# Mutating a minibinder against a Bacillaceae GIY-YIG domain-containing protein

The starting design is a helical minibinder of 81 residues, set against a GIY-YIG domain-containing protein from Bacillaceae.

Target sequence: MLPTKEQLIQYLSDKMTNQDIAKIYDITFQKVIQLIKKYKINPNELRKVNKYTVYEHWLNHEVVYVGSGVWYRCRRIYNRRNSVHRQLMKDGNIDYKIVGEFDKEEEARDFEFRLIKKYKQLGQAKFNKQVN

Starting binder: QSSRIYTKKEMIEILRNFLKSGKTDPKTLREVKSAIPNSKLKASEKLRLAIIIRNLRKAKSKKEVEALKEKLRRLVKEIAQ

In silico complex, binder last:
């Protein structure tokens, strides 16, 4: 089973990595790269690689983490991340949402800070450190 | 071969029927897994489901299987909301 062109466009627009798409279809990430080329898709344009994103991690209808960075940061599992948070991501328990895209890193960090403050006031964003 | 695109409701029904069946044999898991890409679910929902089904294929104990089935029940409930 292989993704259609339209499905690939949707996945790339949702900032999925090639490896994530490969997991959905049980194929190699190299096959995903081949299909992107075959369909003449520009993944950099769809992922908006020159923008800075602000994103949310959701668990059980609550925000558990807010972050910012380039397109791939939203789904990236960093070794230095809180171990419970990492395991939730590895187990497929986190839902991901892009909530802002900015030309400048400072704009994204400012928006990220405001969202962390908002969610902390609601008793959420538990994997974020406290903001002052 | 023709491929079918499942609506969100149809995919939820497939998952519920899988859970009711109690079956986790390789053939059943392949059938459920093959439906996920061809559904109108969100990309993140497809990925989360695919991970659970892969883990069910790899599970080595009844305890693991039941924990994964419970994860799947919760996810289906979230998708249905």
């Amino acid at each position: 089973m292989l993704p259609t062109k339209e499905q690939l466009i949707q996945y790339l627009s949702d900032k999925m990595t090639n490896q994530d798409i490969a997991k959905i279809y049980d194929i190699t990430f190299q096959k995903v790269i081949q299909l992107i080329k075959k369909y003449k898709i520009n993944p950099n344009e769809l992922r908006k690689v020159n923008k800075y994103t602000v994103y949310e991690h959701w668990l059980n209808h609550e925000v558990v983490y807010v972050g910012s960075g380039v397109w791939y940061r939203c789904r990236r599992i960093y070794n230095r991340r809180n171990s419970v948070h990492r395991q939730l991501m590895k187990d497929g328990n986190i839902d991901y949402k892009i909530v802002g895209e900015f030309d400048k890193e400072e704009e994204a960090r400012d928006f990220e800070f405001r969202l962390i403050k908002k969610y902390k006031q609601l008793g959420q964003a538990k994997f974020n450190k406290q903001v002052n | 071969q023709s491929s079918r695109i499942y609506t969100k409701k149809e995919m939820i029904e497939i998952l519920r029927n899988f859970l009711k069946s109690g079956k986790t044999d390789p053939k059943t898991l392949r059938e459920v897994k093959s439906a996920i890409p061809n559904s109108k679910l969100k990309a993140s929902e497809k990925l989360r489901l695919a991970i659970i089904i892969r883990n069910l294929r790899k599970a080595k104990s009844k305890k693991e299987v039941e924990a994964l089935k419970e994860k799947l029940r919760r996810l289906v409930k979230e998708i249905a909301q």

The binder's helix 3 supplies most of the interface. Its Ala43, Lys46 and Leu47 cover a largely nonpolar target patch around Tyr11, Met16 and Ile24, while its Ser44 and Arg48 reach the target's Asp95 and Gly92. On helix 2, Pro37 lies against the target's Met1, Ile24 and Tyr25. Binder Arg57 and Lys71 form salt bridges with target Asp26 and Asp91, respectively.

All structures and binding changes here come from computation, and none is a laboratory measurement. Each mutant is compared with its parent, the best design up to that point.

## P37M

The P37M mutant is predicted to be a much weaker binder than the parent. Pro37 rests against the target's Met1, Ile24 and Tyr25, and its backbone hydrogen-bonds to target Gln7. With methionine, the binder cannot be placed reliably. A long side chain may not fit where the compact ring sits, and the proline stays.

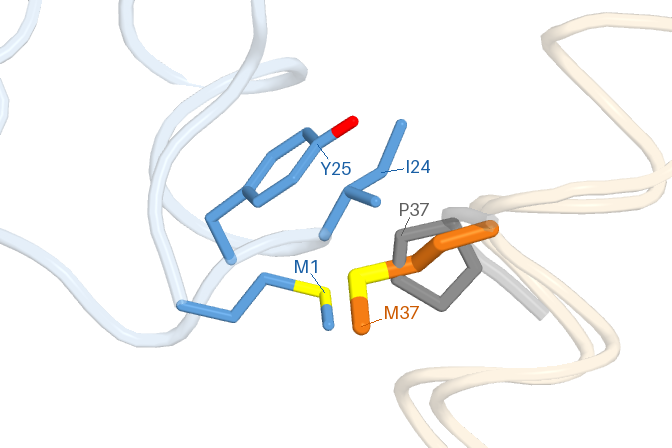
P37M beside target Met1, Ile24 and Tyr25, with the old side chain gray, the new one orange and target residues blue. Only one of the repeated predictions is pictured each time, with dashes for its possible hydrogen bonds; the text follows the consensus of the predictions, so the two can differ.

## S44I and L47E

Together, S44I and L47E make predicted binding far weaker. In the parent, Ser44 hydrogen-bonds to target Asp95, and Leu47 nestles among target Met16, Asp20, Lys23 and Ile24. The mutant has no dependable binding geometry. Isoleucine cannot replace the hydroxyl's bond, and glutamate would bring negative charge near Asp20 and nonpolar side chains. Either could explain the loss, and neither is kept.

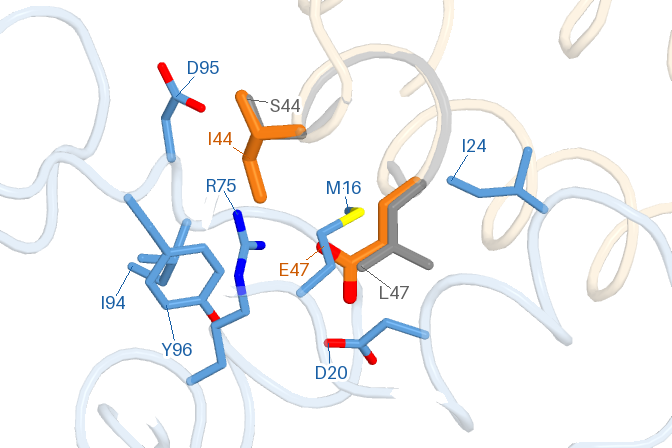
S44I and L47E laid onto the parent's pose, with target Met16, Asp20, Ile24 and Asp95.

## A50F and E78L

The A50F and E78L mutant is modelled to bind much less strongly than the parent. Ala50 only grazes the target's Lys23 and Ile24, and Glu78 is at the fringe, near target Asn60 and His61. The mutant's placement is uncertain. A phenyl ring may need more room than position 50 offers, though its effect cannot be separated from that of E78L. Both are dropped.

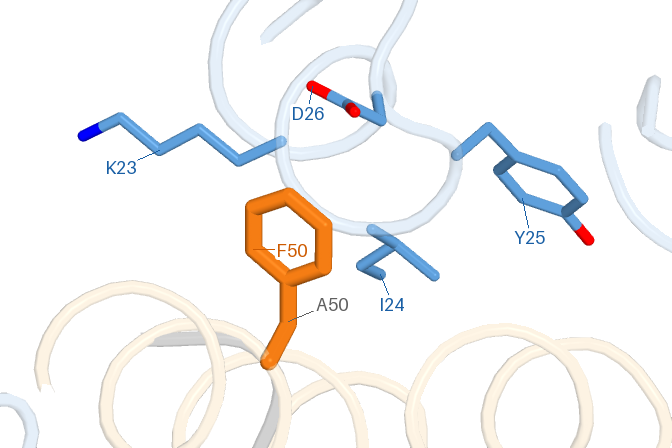
A50F laid onto the parent's pose, with target Lys23, Ile24, Tyr25 and Asp26.

## A43S

The A43S mutation is predicted to help binding. Ala43 touches the target's Tyr11 and Met16. Serine keeps that contact and also reaches target Asp14, forming a hydrogen bond. A hydroxyl adds little bulk and is a good donor to a carboxylate, which probably explains the gain. This mutant becomes the parent.

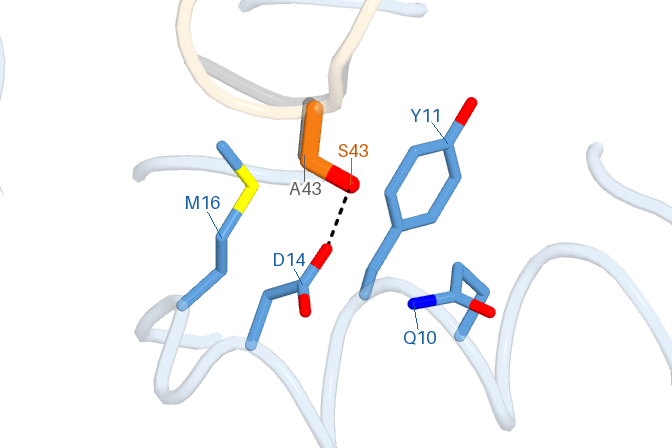
A43S with target Gln10, Tyr11, Asp14 and Met16.

## N38W, R48I, R54K and K71R

With N38W, R48I, R54K and K71R, computed affinity falls sharply. In the parent, Asn38 touches target Met1, Arg48 hydrogen-bonds to the backbone of target Gly92 and Asn93, Arg54 sits near the like-charged target Lys23, and Lys71 pairs with target Asp91. No credible complex emerges for the mutant. Losing Arg48's hydrogen bonds is a plausible cause, but the added bulk of tryptophan or the subtler swaps could contribute. The parent is retained.

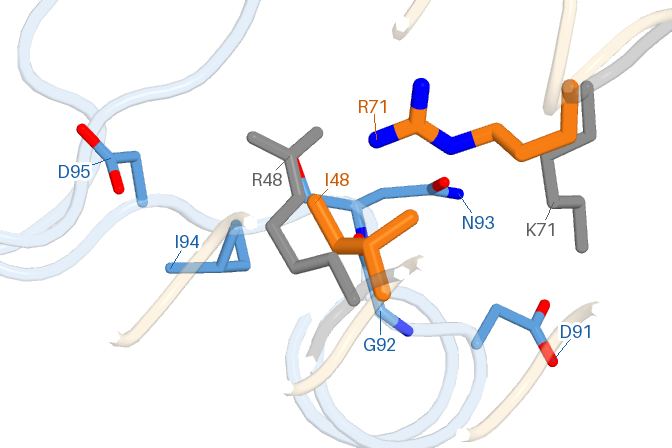
R48I and K71R laid onto the parent's pose, with target residues Asp91 through Asp95.

## P37A and K71Q

The mutant carrying P37A and K71Q is predicted to be the stronger binder. Ala37 keeps the backbone hydrogen bond to target Gln7 and the contact with Tyr25, while exchanging Ile24 for Met1. Gln71 trades the salt bridge for hydrogen bonds to the target's Asp91 backbone and Asn93, a role that suits an amide able to both donate and accept.

Binder Lys33, Ser34 and Ile51 also gain contact with target Asp26, Met1 and Asp91, respectively, suggesting a small shift in seating. The credit cannot be divided, and both mutations are carried forward.

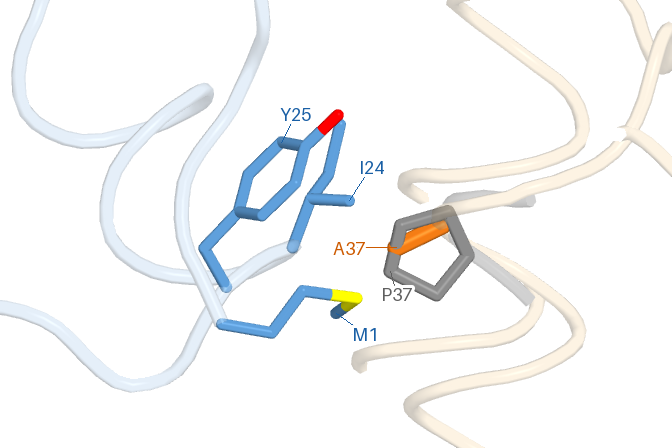
P37A with target Met1, Ile24 and Tyr25.

## S43A

S43A makes predicted binding much weaker. Alanine still touches target Tyr11 and Met16 but loses Asp14 and its hydrogen bond. Farther away, binder Ser34 leaves target Met1, and the salt bridge from binder Arg57 to target Asp26 disappears. The hydroxyl therefore seems to help position the wider interface. Ser43 stays.

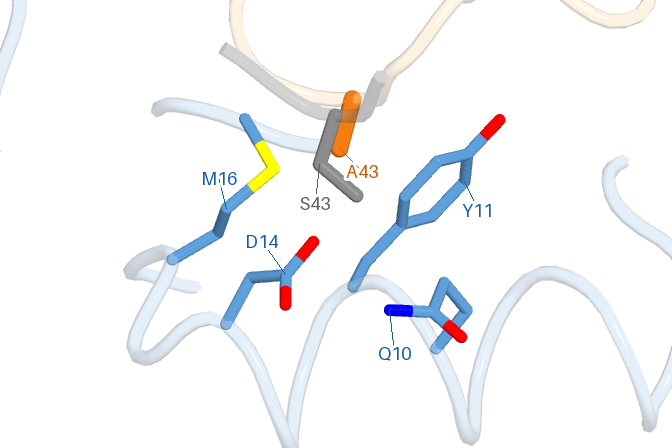
S43A with target Gln10, Tyr11, Asp14 and Met16.

## L47H and I51H

The L47H and I51H mutant is expected to bind far less strongly than the parent. His47 retains the leucine's contacts with target Met16, Asp20 and Ile24 but loses Lys23. His51 stays against target Asp91 and gains a hydrogen bond to the Lys90 backbone, while giving up Gly92. Binder Ser43 also loses target Met16. Flat, polar rings may fill these sites less well than branched aliphatic side chains, even with a new hydrogen bond. Neither is adopted.

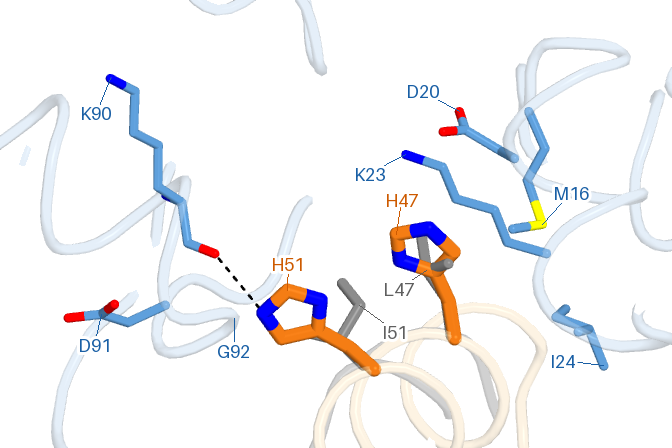
L47H and I51H with target Met16, Asp20, Lys23, Ile24, Lys90, Asp91 and Gly92.

## L41A

The L41A mutation is about neutral for predicted binding. Position 41 lies in a binder loop, where neither leucine nor alanine makes lasting contact with the target, so trimming it removes nothing obvious from the interface. The parent keeps its leucine.

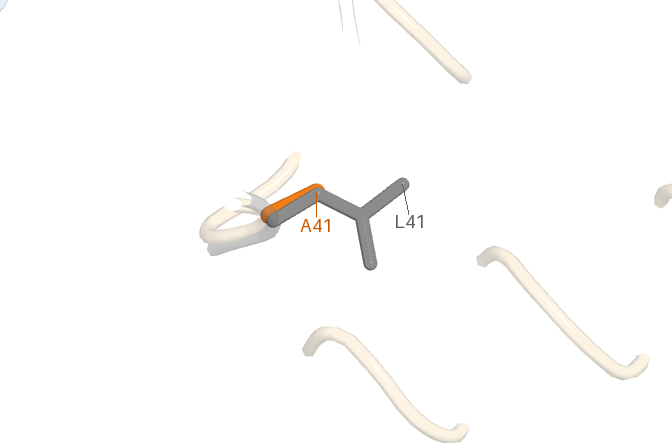
L41A, with no target residue close enough to be drawn.

## K77E

Where K77E is made, computed affinity is essentially preserved. Neither side chain at this helix 4 position engages the target consistently, which may be why reversing the charge is tolerated. Target Met1 gains contact with binder Asn38 and loses it with Ser34 and Ala37, apparently with little net effect. The mutation is not carried forward.

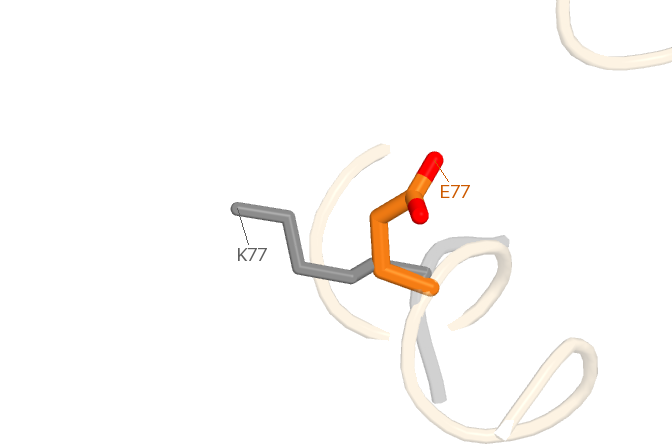
K77E, with no target residue near enough to appear.

## A37P and S43A

The A37P and S43A mutant is predicted to bind more weakly than the parent. Pro37 regains contact with target Ile24, while Ala43 again loses the hydrogen bond to target Asp14. Binder Lys33 and Ser34 also come away from target Asp26 and Met1.

The penalty is milder than for S43A alone, so proline may partly cushion the missing hydroxyl. That cautions against crediting the earlier gain to P37A by itself. The parent is unchanged.

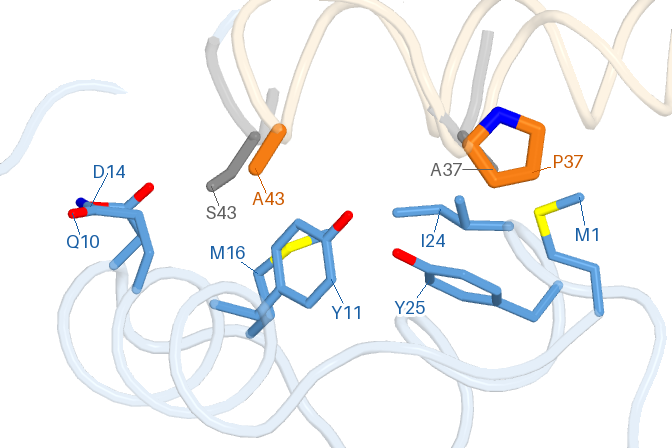
A37P and S43A with target Met1, Tyr11, Asp14, Met16, Ile24 and Tyr25.

## S43H

S43H greatly weakens modelled binding. Histidine touches target Tyr11 and Met16 and extends to Gln10, but no longer reaches Asp14. The binder also loses Ala37's backbone bond to target Gln7, Lys46's packing against target Tyr11 and Ile51's contact with target Asp91. Polarity alone is apparently not enough here, since the larger ring seems to unsettle the surrounding fit. Serine remains.

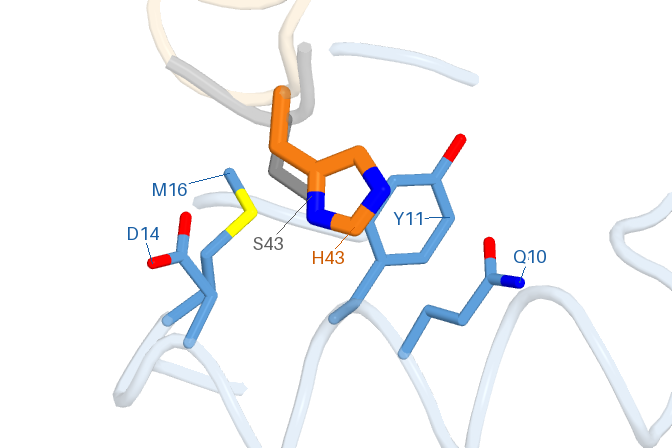
S43H with target Gln10, Tyr11, Asp14 and Met16.

## N38F, S43M, R48S and Q81L

The mutant with N38F, S43M, R48S and Q81L is predicted to bind much less strongly than the parent. Binder Asn38 and Gln81 only skim the target, whereas Ser43 bonds to target Asp14 and Arg48 engages the target's Gly92 backbone, Ile94 and, through a salt bridge, Asp95. The mutant's position on the target is unresolved. Methionine lacks the hydroxyl, and serine lacks arginine's reach and charge, so S43M and R48S are the likeliest causes, though neither is isolated. All are discarded.

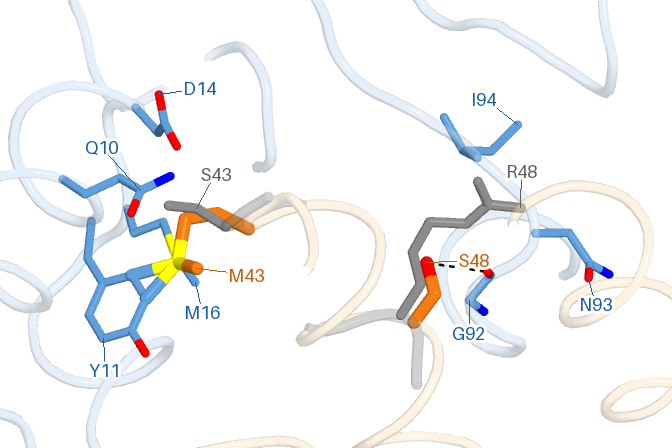
S43M and R48S with target Tyr11, Asp14, Met16, Gly92, Asn93 and Ile94.

## I51M

The I51M mutation hurts predicted binding badly. Ile51 lies against target Asp91 and Gly92, whereas methionine leaves them for target Lys23. Binder Arg48 loses target Ile94, and binder Ser34 and Ala37 lose target Met1. Both side chains are nonpolar, so isoleucine's compact, branched shape is probably what matters. Ile51 is kept.

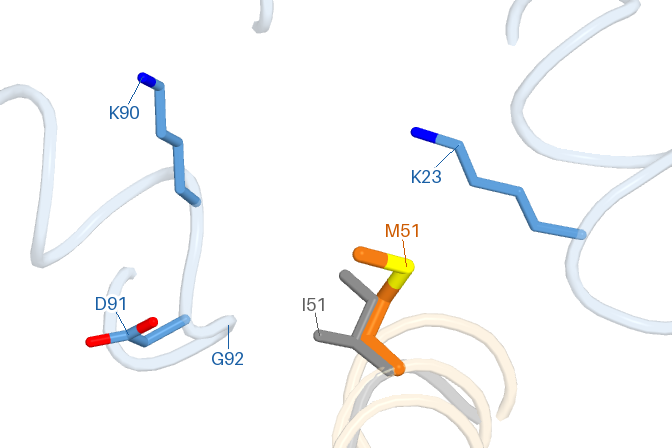
I51M with target Lys23, Lys90, Asp91 and Gly92.

## K46V

With K46V, expected affinity drops steeply. Lys46 lays its hydrocarbon stem against target Tyr11 and Ile24 and hydrogen-bonds to the tyrosine. Valine retains only Ile24. Binder Lys33 picks up that isoleucine too, but Ser43 loses target Met16 and Leu47 loses target Lys23. The site appears to need both length and a polar tip, and the lysine stays.

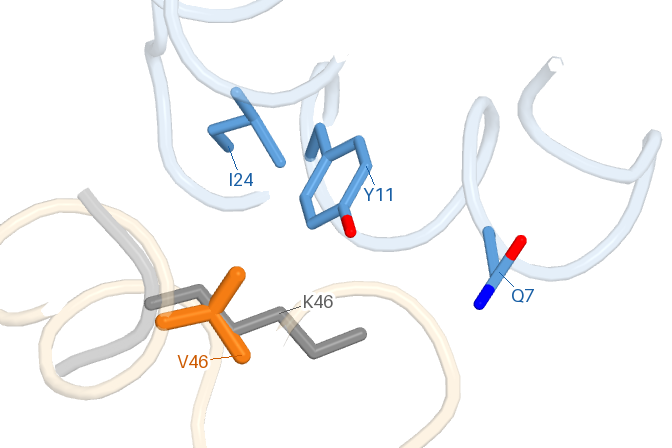
K46V with target Gln7, Tyr11 and Ile24.

## S3N, K33M, S34A and I53M

The mutant combining S3N, K33M, S34A and I53M is predicted to be a stronger binder than the parent. Binder positions 3 and 53 have no persistent target contact before or after. Met33 still touches target Asp26 but gives up the lysine's salt bridge to it and its hydrogen bond to the target's Lys23 backbone. Ala34 only brushes target Met1, and Ala37 loses its backbone bond to target Gln7.

Meanwhile, binder Arg54 exchanges an unfavorable charge approach to target Lys23 for packing against it, and forms a salt bridge with Asp26. Removing Lys33 may free that aspartate for the arginine, although no mutation is tested alone. All are carried forward.

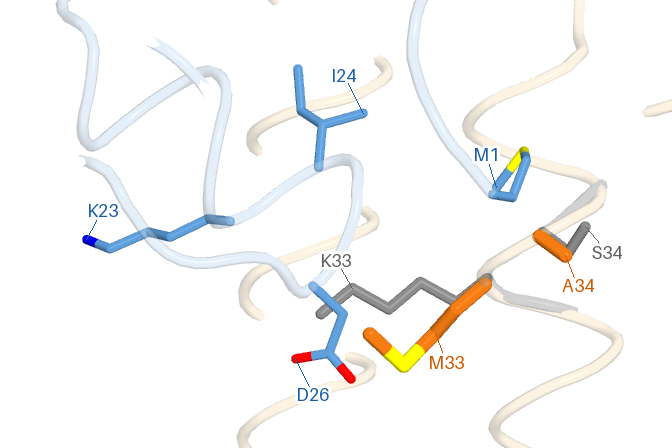
K33M and S34A with target Met1, Lys23, Ile24 and Asp26.

## The resulting design

The best design overall carries S3N, K33M, S34A, P37A, A43S, I53M and K71Q. It is predicted to bind far more strongly than the starting design, with a confidently modelled interface.

Final binder: QSNRIYTKKEMIEILRNFLKSGKTDPKTLREVMAAIANSKLKSSEKLRLAIIMRNLRKAKSKKEVEALKEQLRRLVKEIAQ

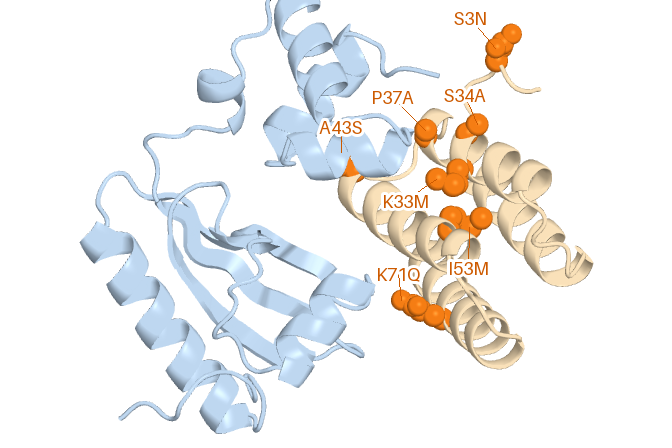
The whole final complex, with the target pale blue, the binder pale orange and side chains that differ from the start shown as orange spheres.

## What this target wants

The predictions favor an interface carried by binder helix 3. The clearest preferences are a small hydroxyl at position 43 for target Asp14, a long side chain with a donor tip at 46 for target Tyr11 and Ile24, and a compact branched one at 51 for target Asp91 and Gly92. Leu47 against the target's Met16 and Ile24, and Arg48 at its Gly92 and Asp95, also look important, though both are only mutated in combination.

Around that core, the favored design has small residues at 37 and 50, arginines at 54 and 57 paired with target Asp26, Met33 beside that aspartate, and Gln71 bonding to target Asp91 and Asn93. Binder positions 41 and 77 tolerate the mutations tried.

The predictions argue against methionine at 37 or 51, alanine or histidine at 43, and valine at 46. More tentatively, they disfavor bulk at 50, polar residues at 47 and removal of Arg48.